# Substitutions in a minibinder against a Nocardia recombinase domain

The target is a resolvase/invertase-type recombinase catalytic domain-containing protein from Nocardia.

Target sequence: MTRPYMAPRPLGSSLPKAVGYLRLELSGSAWEREELALLELAGQHRYDLVKTLRIGPQVWEPVSRLLIVVRRMGAEAVVTPTLDHVGAPEEVQRVCHLIVGSPGLILPRLNSFGGGR

Starting binder: MTVREEFRRDRDRYLELIRSTENRREFADRVYEIAFGGSDDYTEEEEAEAQARVNRLMRRWEEHQRRKAA

Predicted starting complex, target first:
């Protein structure tokens, strides 16, 4: 049924964008469930989840691939299930916020000027 | 543009990056920019091709670094 889709506003244009990030060797068979959970996580934090990268173990330097997508989509956050997927969170934080599902954390962008004395 | 012409254009850029880039992160960022550079709207096959290209370039860069360090 298509009638309820008549939204008057552009799709998600007023919300900042997020990119989802999954390392498949960590997700295992749960990857599809985790992808859906990232959609919910982004919505909880009022982000428009515009893309989720599912990274296989054959991908070299996966954070570099992630950050290309983040920059090109104009995303302000990355959402991921746990910190284990990211490894070194500061590499993401140099570019954008990092939102972690478990434990529920928001690791803010490092170069957002708020850490000065 | 043909596949051969695309390869030749990008190959010269990649070879220059291998010779000139000493930092692993910087090299990875640049080759990903070139390999995925024109669109975020790749098919699964196009993504796999681009990723295989990046993986080969990372391996060549590592070999180049190893030769310089030896």

All structures, and all gains, losses and ties in binding, are computed estimates rather than measurements.

## 1. p.Ala28Arg/p.Asp40Thr

Against the starting design, p.Ala28Arg/p.Asp40Thr computes as negative for binding. Binder Ala28, in helix 2, originally packs against target Glu61, and loop residue Asp40 against target Arg72. The variant has no reliable bound structure. Arginine may be too large for position 28, but the substitutions are not tested separately.

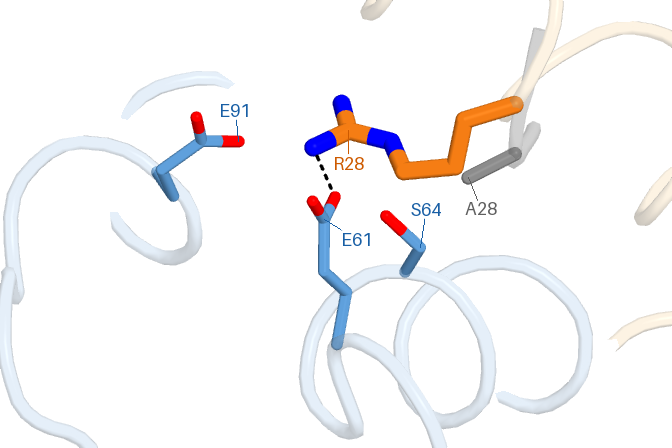
Binder p.Ala28Arg with target Glu61, Ser64 and Glu91; close-ups show old side chains in gray, new ones in orange and target residues in blue. The close-ups each come from a single predicted structure, whose polar contacts are dashed; a bond that most other predictions lack is treated as absent in the text.

## 2. p.Arg25Ala/p.Tyr32Glu

Binding-wise, the p.Arg25Ala/p.Tyr32Glu variant is predicted to be impaired. In helix 2, Arg25 only grazes target Ser64 and Glu91, whereas Tyr32 hydrogen-bonds to the target's Trp60 backbone and packs against Glu61, Ser64 and Arg65. No dependable complex emerges, perhaps because glutamate removes the ring and brings negative charge near target Glu61.

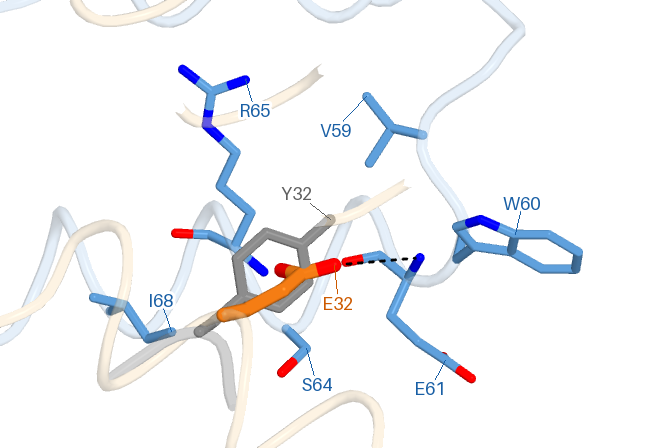
Binder p.Tyr32Glu with target Trp60, Glu61, Ser64 and Arg65.

## 3. p.Glu33Asp/p.Arg53Tyr

With p.Glu33Asp/p.Arg53Tyr, predicted binding improves greatly, and this becomes the running best. Glu33 in helix 2 merely brushes target Ile68, while the shorter aspartate packs against it. Position 53, in helix 3, has no consistent target contact as either residue. A closer fit at 33 is a plausible cause, although Tyr53 could contribute indirectly.

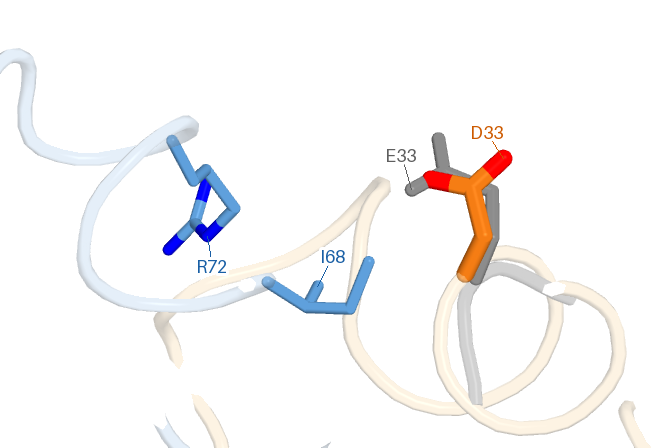
Binder p.Glu33Asp with target Ile68 and Arg72.

## 4. p.Asp40Gln/p.Asn55Trp

Swapping in p.Asp40Gln/p.Asn55Trp is expected to leave a much weaker binder. Asn55 in helix 3 hydrogen-bonds to the target's Gln58 backbone and packs against Trp60; the bulky tryptophan only skims Gln58, suggesting a poor fit. Gln40 hardly reaches target Arg72, where aspartate packed, and binder Ser39 loses its backbone hydrogen bond to that arginine.

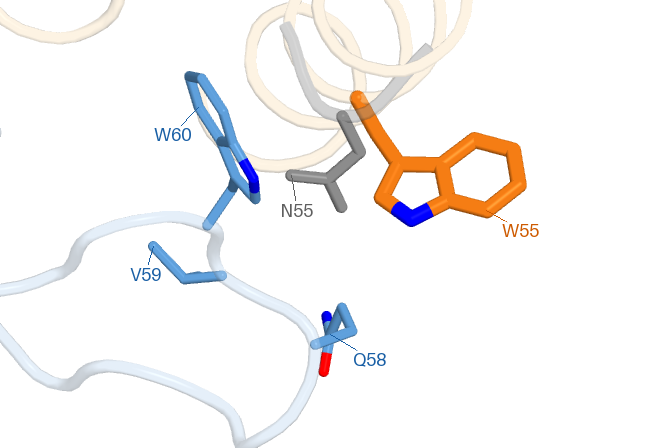
Binder p.Asn55Trp with target Gln58, Val59 and Trp60.

## 5. p.Tyr32Asn

The p.Tyr32Asn variant is a predicted loser for binding the target. Asparagine hydrogen-bonds to target Ser64 and still packs against Arg65, but gives up tyrosine's bond to the Trp60 backbone and its packing against Glu61. Binder Ser39 and Asn55 also lose contacts with target Arg72 and Trp60, respectively. A small amide apparently cannot span this site.

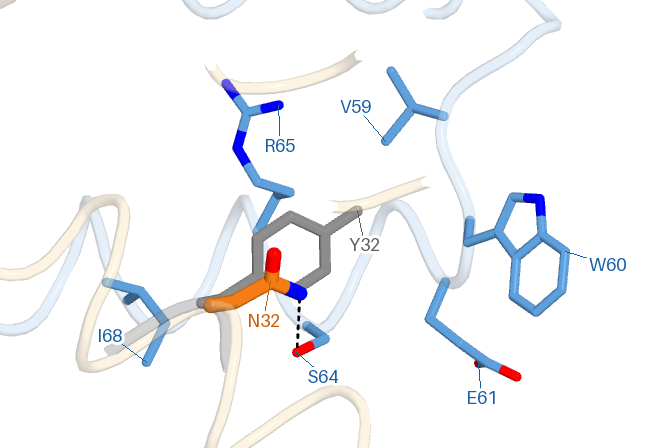
Binder p.Tyr32Asn with target Trp60, Glu61, Ser64 and Arg65.

## 6. p.Tyr32Leu/p.Glu44Gln

Compared with the running best, p.Tyr32Leu/p.Glu44Gln computes as strongly negative for binding. Leucine lacks the hydroxyl of Tyr32, and glutamine removes the charge behind the salt bridge from Glu44, in helix 3, to target Arg54. The complex cannot be modelled with confidence, and either change could be responsible.

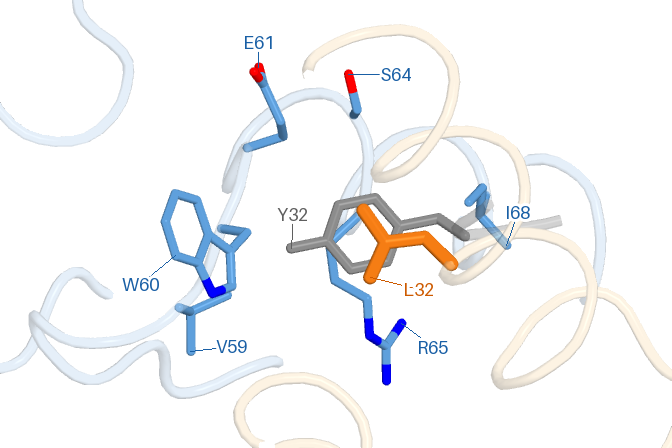
Binder p.Tyr32Leu with target Trp60, Glu61, Ser64 and Arg65.

## 7. p.Ala50Ile

Binding-wise, the p.Ala50Ile variant is predicted to be essentially unchanged. Neither side chain at this helix 3 position makes lasting contact with the target, so the added hydrophobic bulk presumably finds no partner there. Ala50 is kept.

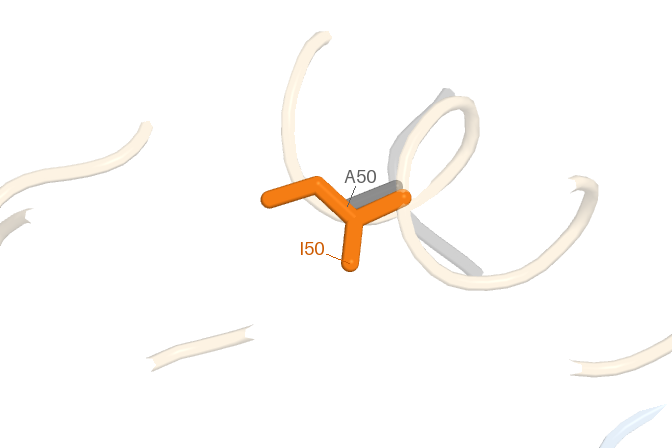
Binder p.Ala50Ile, with no target residue close enough to draw.

## 8. p.Ala28Leu/p.Glu47Arg

With p.Ala28Leu/p.Glu47Arg, modelled binding worsens sharply. Glu47 in helix 3 forms salt bridges with target Lys51 and Arg65, which would probably repel an arginine. Leucine also adds bulk where Ala28 meets target Glu61. No trustworthy pose results, and the two effects cannot be separated here.

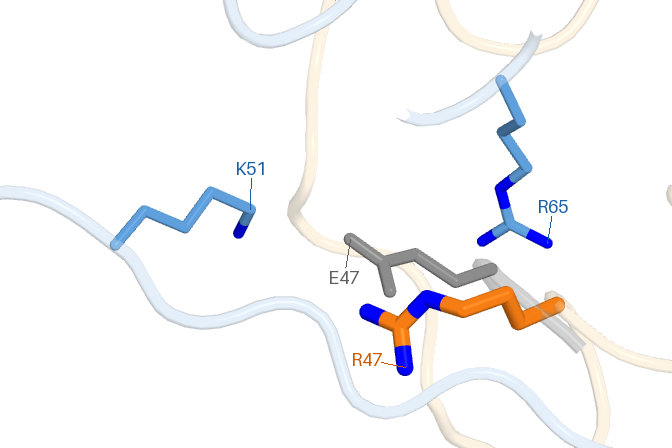
Binder p.Glu47Arg with target Lys51 and Arg65.

## 9. p.Tyr32Arg/p.Gly37Ala

Introducing p.Tyr32Arg/p.Gly37Ala is expected to make the binder far weaker. Arginine replaces the Tyr32 ring with a positive charge near target Arg65. Alanine may restrict the loop at Gly37, which lightly touches target Ile68 and Arg72. Both explanations are tentative, since the variant's placement on the target is uncertain.

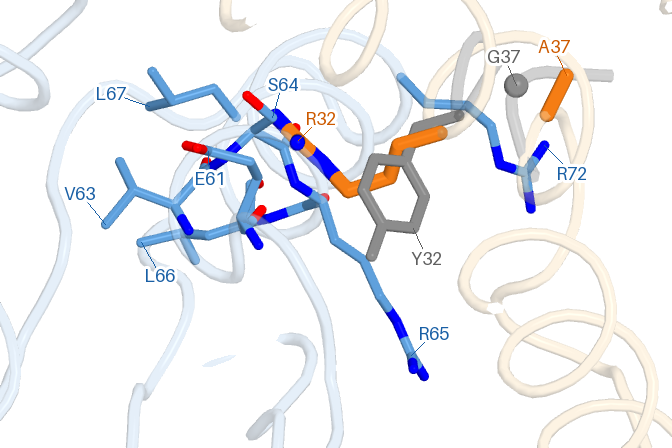
Binder p.Tyr32Arg/p.Gly37Ala laid onto the earlier design's pose, with target Glu61, Ser64, Arg65 and Arg72.

## 10. p.Ser39Thr/p.Gln51Asn

The p.Ser39Thr/p.Gln51Asn pair counts as a loser for predicted binding. Gln51 in helix 3 packs against target Val59 and hydrogen-bonds to Arg65; asparagine, one methylene shorter, scarcely reaches either. In the loop, Thr39 lacks the backbone hydrogen bond that serine makes to target Arg72. Binder Asn55 also stops packing against target Trp60.

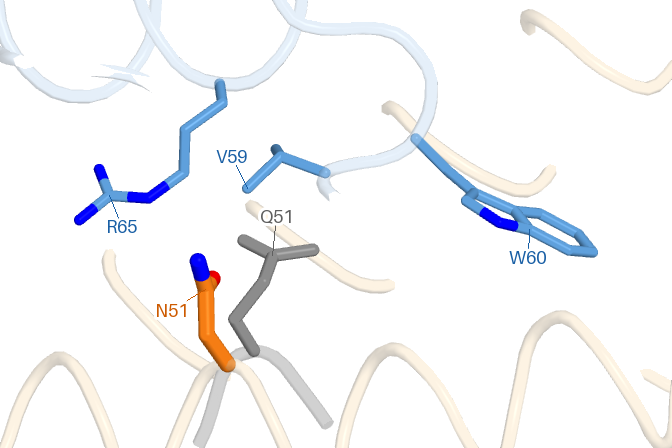
Binder p.Gln51Asn with target Val59, Trp60 and Arg65.

## 11. p.Asp40Gln/p.Met58Arg

Against the running best, p.Asp40Gln/p.Met58Arg computes as positive for binding, and both substitutions are carried forward. Arg58 in helix 3 packs against target Trp60 as methionine did, possibly adding a cation–π interaction. Packing on Trp60 shifts, with binder Phe27 and Ala28 joining as Asn55 and Glu62 withdraw. Binder residues 39 and 40 lose their contacts with target Arg72. Gln40 also appears in variant 4, so its effect may depend on the accompanying change.

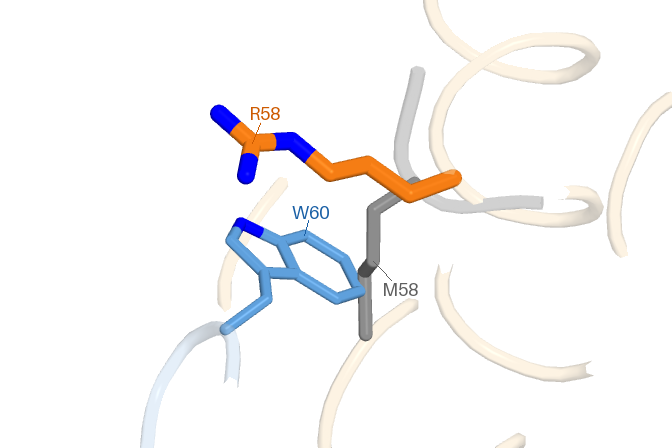
Binder p.Met58Arg with target Trp60.

## 12. p.Glu6Arg/p.Ala48Asp

Binding-wise, the p.Glu6Arg/p.Ala48Asp variant is predicted to be improved, making it the running best. Position 6, in helix 1, has no regular target contact before or after. Asp48 in helix 3 just brushes target Gln58, whereas alanine had no stable contact. So little change at the interface does not explain the gain.

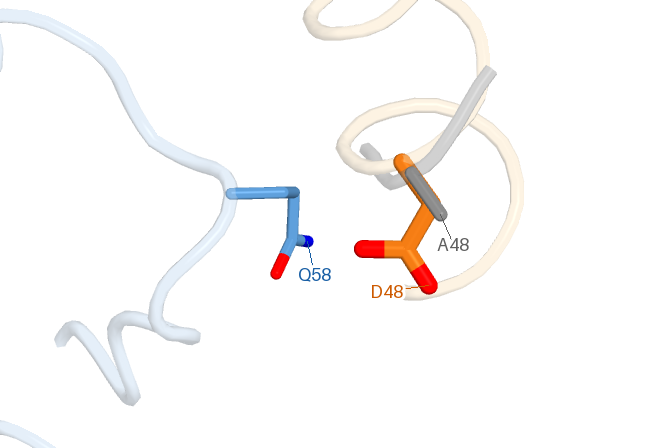
Binder p.Ala48Asp with target Gln58.

## 13. p.Ala28Leu

With p.Ala28Leu alone, predicted binding worsens greatly. Leucine packs against target Trp60 and Glu61 just as alanine does, but binder Tyr32 no longer packs against Glu61. The larger side chain probably crowds this patch, which also fits the outcomes of variants 1 and 8.

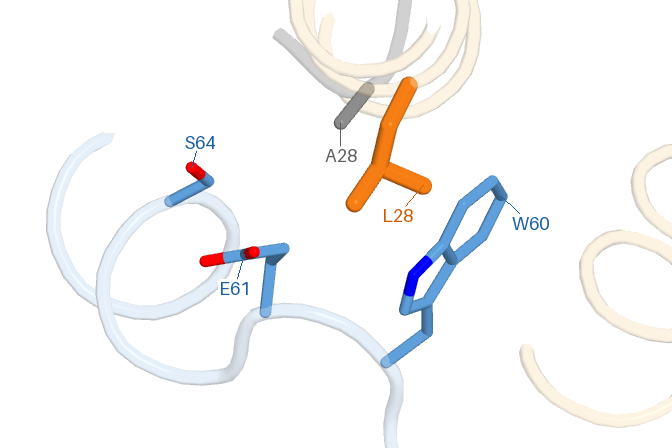
Binder p.Ala28Leu with target Trp60, Glu61 and Ser64.

## 14. p.Leu17Ile

Swapping in p.Leu17Ile is expected to give a stronger binder, and the substitution is retained. Neither residue at this helix 1 position engages the target consistently, but binder Arg25 now packs against target Ser64. The effect seems indirect, perhaps through a small adjustment of helix 2.

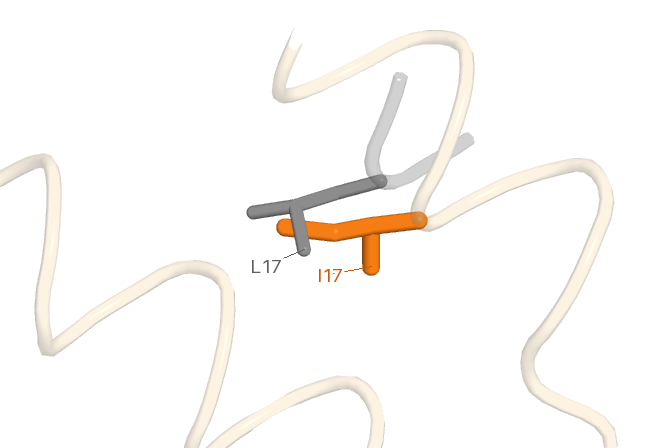
Binder p.Leu17Ile, with no target residue near enough to show.

## 15. p.Arg24Trp

The p.Arg24Trp variant is a loser for computed binding. Tryptophan preserves this helix 2 position's packing against target Trp60 and Glu61, but trades the Glu61 salt bridge for a hydrogen bond. Binder Val54 and Asn55 gain contacts with Trp60, while Arg25 loses its packing and Asp29 its backbone hydrogen bond at target Ser64. The new contacts apparently do not make up for these losses.

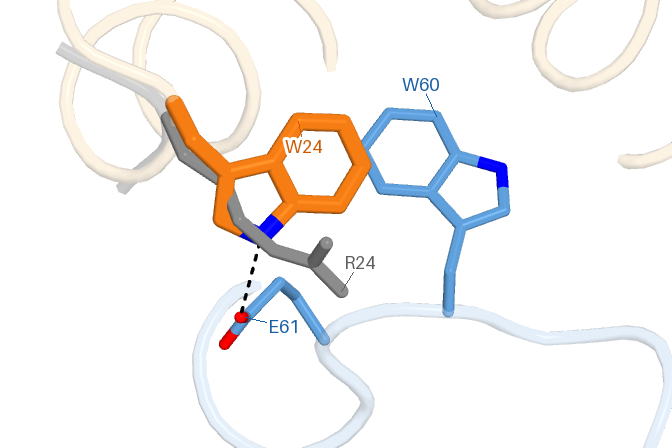
Binder p.Arg24Trp with target Trp60 and Glu61.

## 16. p.Arg58Lys

Relative to the running best, p.Arg58Lys computes as about flat for binding. Lysine packs against target Trp60 as arginine does, suggesting that either long, positively charged side chain suits the indole ring. Arg58 stays.

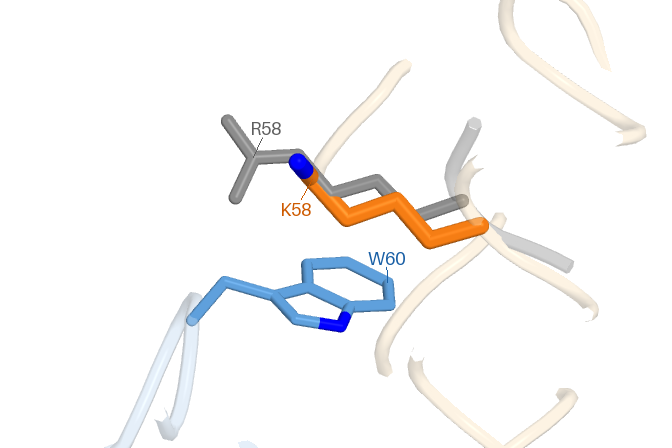
Binder p.Arg58Lys with target Trp60.

## 17. p.Arg25Ile/p.Asp41Asn

Binding-wise, the p.Arg25Ile/p.Asp41Asn variant is modelled as impaired. Arg25 packs against target Ser64 and forms a salt bridge with Glu91; isoleucine rests against Glu61 instead. In the loop, neutralizing Asp41 removes its salt bridge to target Arg72. Binder Asp29 also loses its backbone hydrogen bond to target Ser64. Either missing charge pair could contribute.

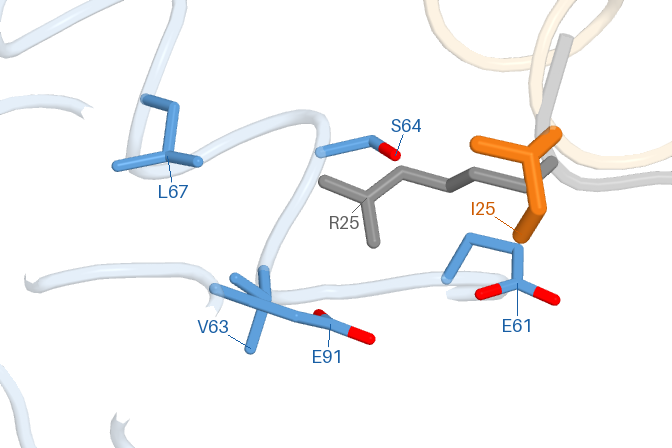
Binder p.Arg25Ile with target Glu61, Ser64 and Glu91.

## 18. p.Gly37Tyr

With p.Gly37Tyr, predicted binding worsens. Glycine lightly touches target Ile68, Arg71 and Arg72, whereas tyrosine makes no persistent contact, and the salt bridge from binder Asp41 to Arg72 disappears. The loop may need glycine's flexibility to place that aspartate, consistent with variant 9.

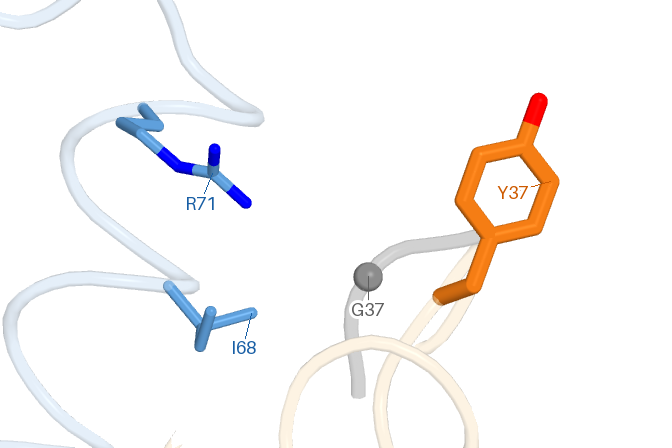
Binder p.Gly37Tyr with target Ile68 and Arg71.

## 19. p.Arg24Thr/p.Tyr32Phe

Introducing p.Arg24Thr/p.Tyr32Phe is expected to leave a much weaker binder. Thr24 hardly reaches target Trp60 and Glu61, losing arginine's packing and salt bridge. Phe32 keeps tyrosine's packing but, lacking the hydroxyl, cannot hydrogen-bond to the Trp60 backbone. Binder Val54 gains packing against Trp60, seemingly too little to compensate. Neither substitution is isolated.

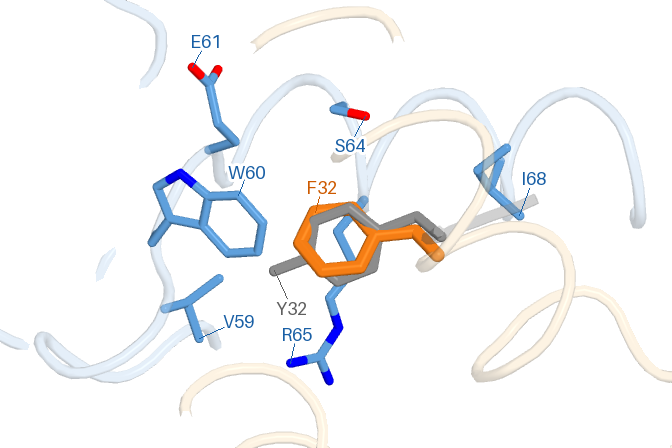
Binder p.Tyr32Phe with target Trp60, Glu61, Ser64 and Arg65.

## Final design and the target's preferences

The overall best is variant 14, carrying p.Glu6Arg/p.Leu17Ile/p.Glu33Asp/p.Asp40Gln/p.Ala48Asp/p.Arg53Tyr/p.Met58Arg. It is predicted to bind far better than the starting design, and its interface is modelled with confidence.

Final binder: MTVRERFRRDRDRYLEIIRSTENRREFADRVYDIAFGGSQDYTEEEEDEAQAYVNRLRRRWEEHQRRKAA

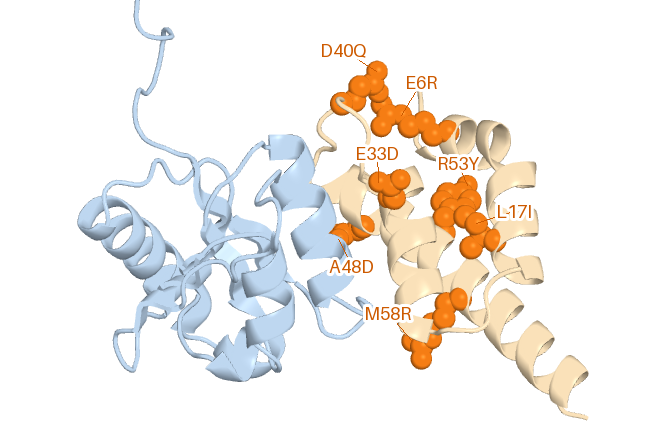
The final complex, with the target in pale blue, the binder in pale orange and side chains that differ from the start as orange spheres.

The predictions favor a binder that closely surrounds target Trp60, Glu61, Ser64 and Arg65. On the binder, that means tyrosine at 32, supplying both a ring and a hydroxyl, a small alanine at 28, Phe27 against the indole, and arginine or lysine at 58. Binder Asp29, Gln51 and Asn55 hydrogen-bond to target Ser64, Arg65 and the Gln58 backbone, respectively, and binder Phe36 contacts target Arg65 and Arg72.

Around this core, the models favor complementary charges, although most are tested only in paired substitutions. Binder Arg24 and Arg25 meet target Glu61 and Glu91. Binder Asp33, Asp41 and Glu44 meet target Arg71, Arg72 and Arg54, respectively, while binder Glu47 bridges target Lys51 and Arg65. The predictions argue against replacing binder Tyr32 or Gly37, enlarging positions 28 or 55, shortening Gln51, and removing or reversing the charges in these salt bridges.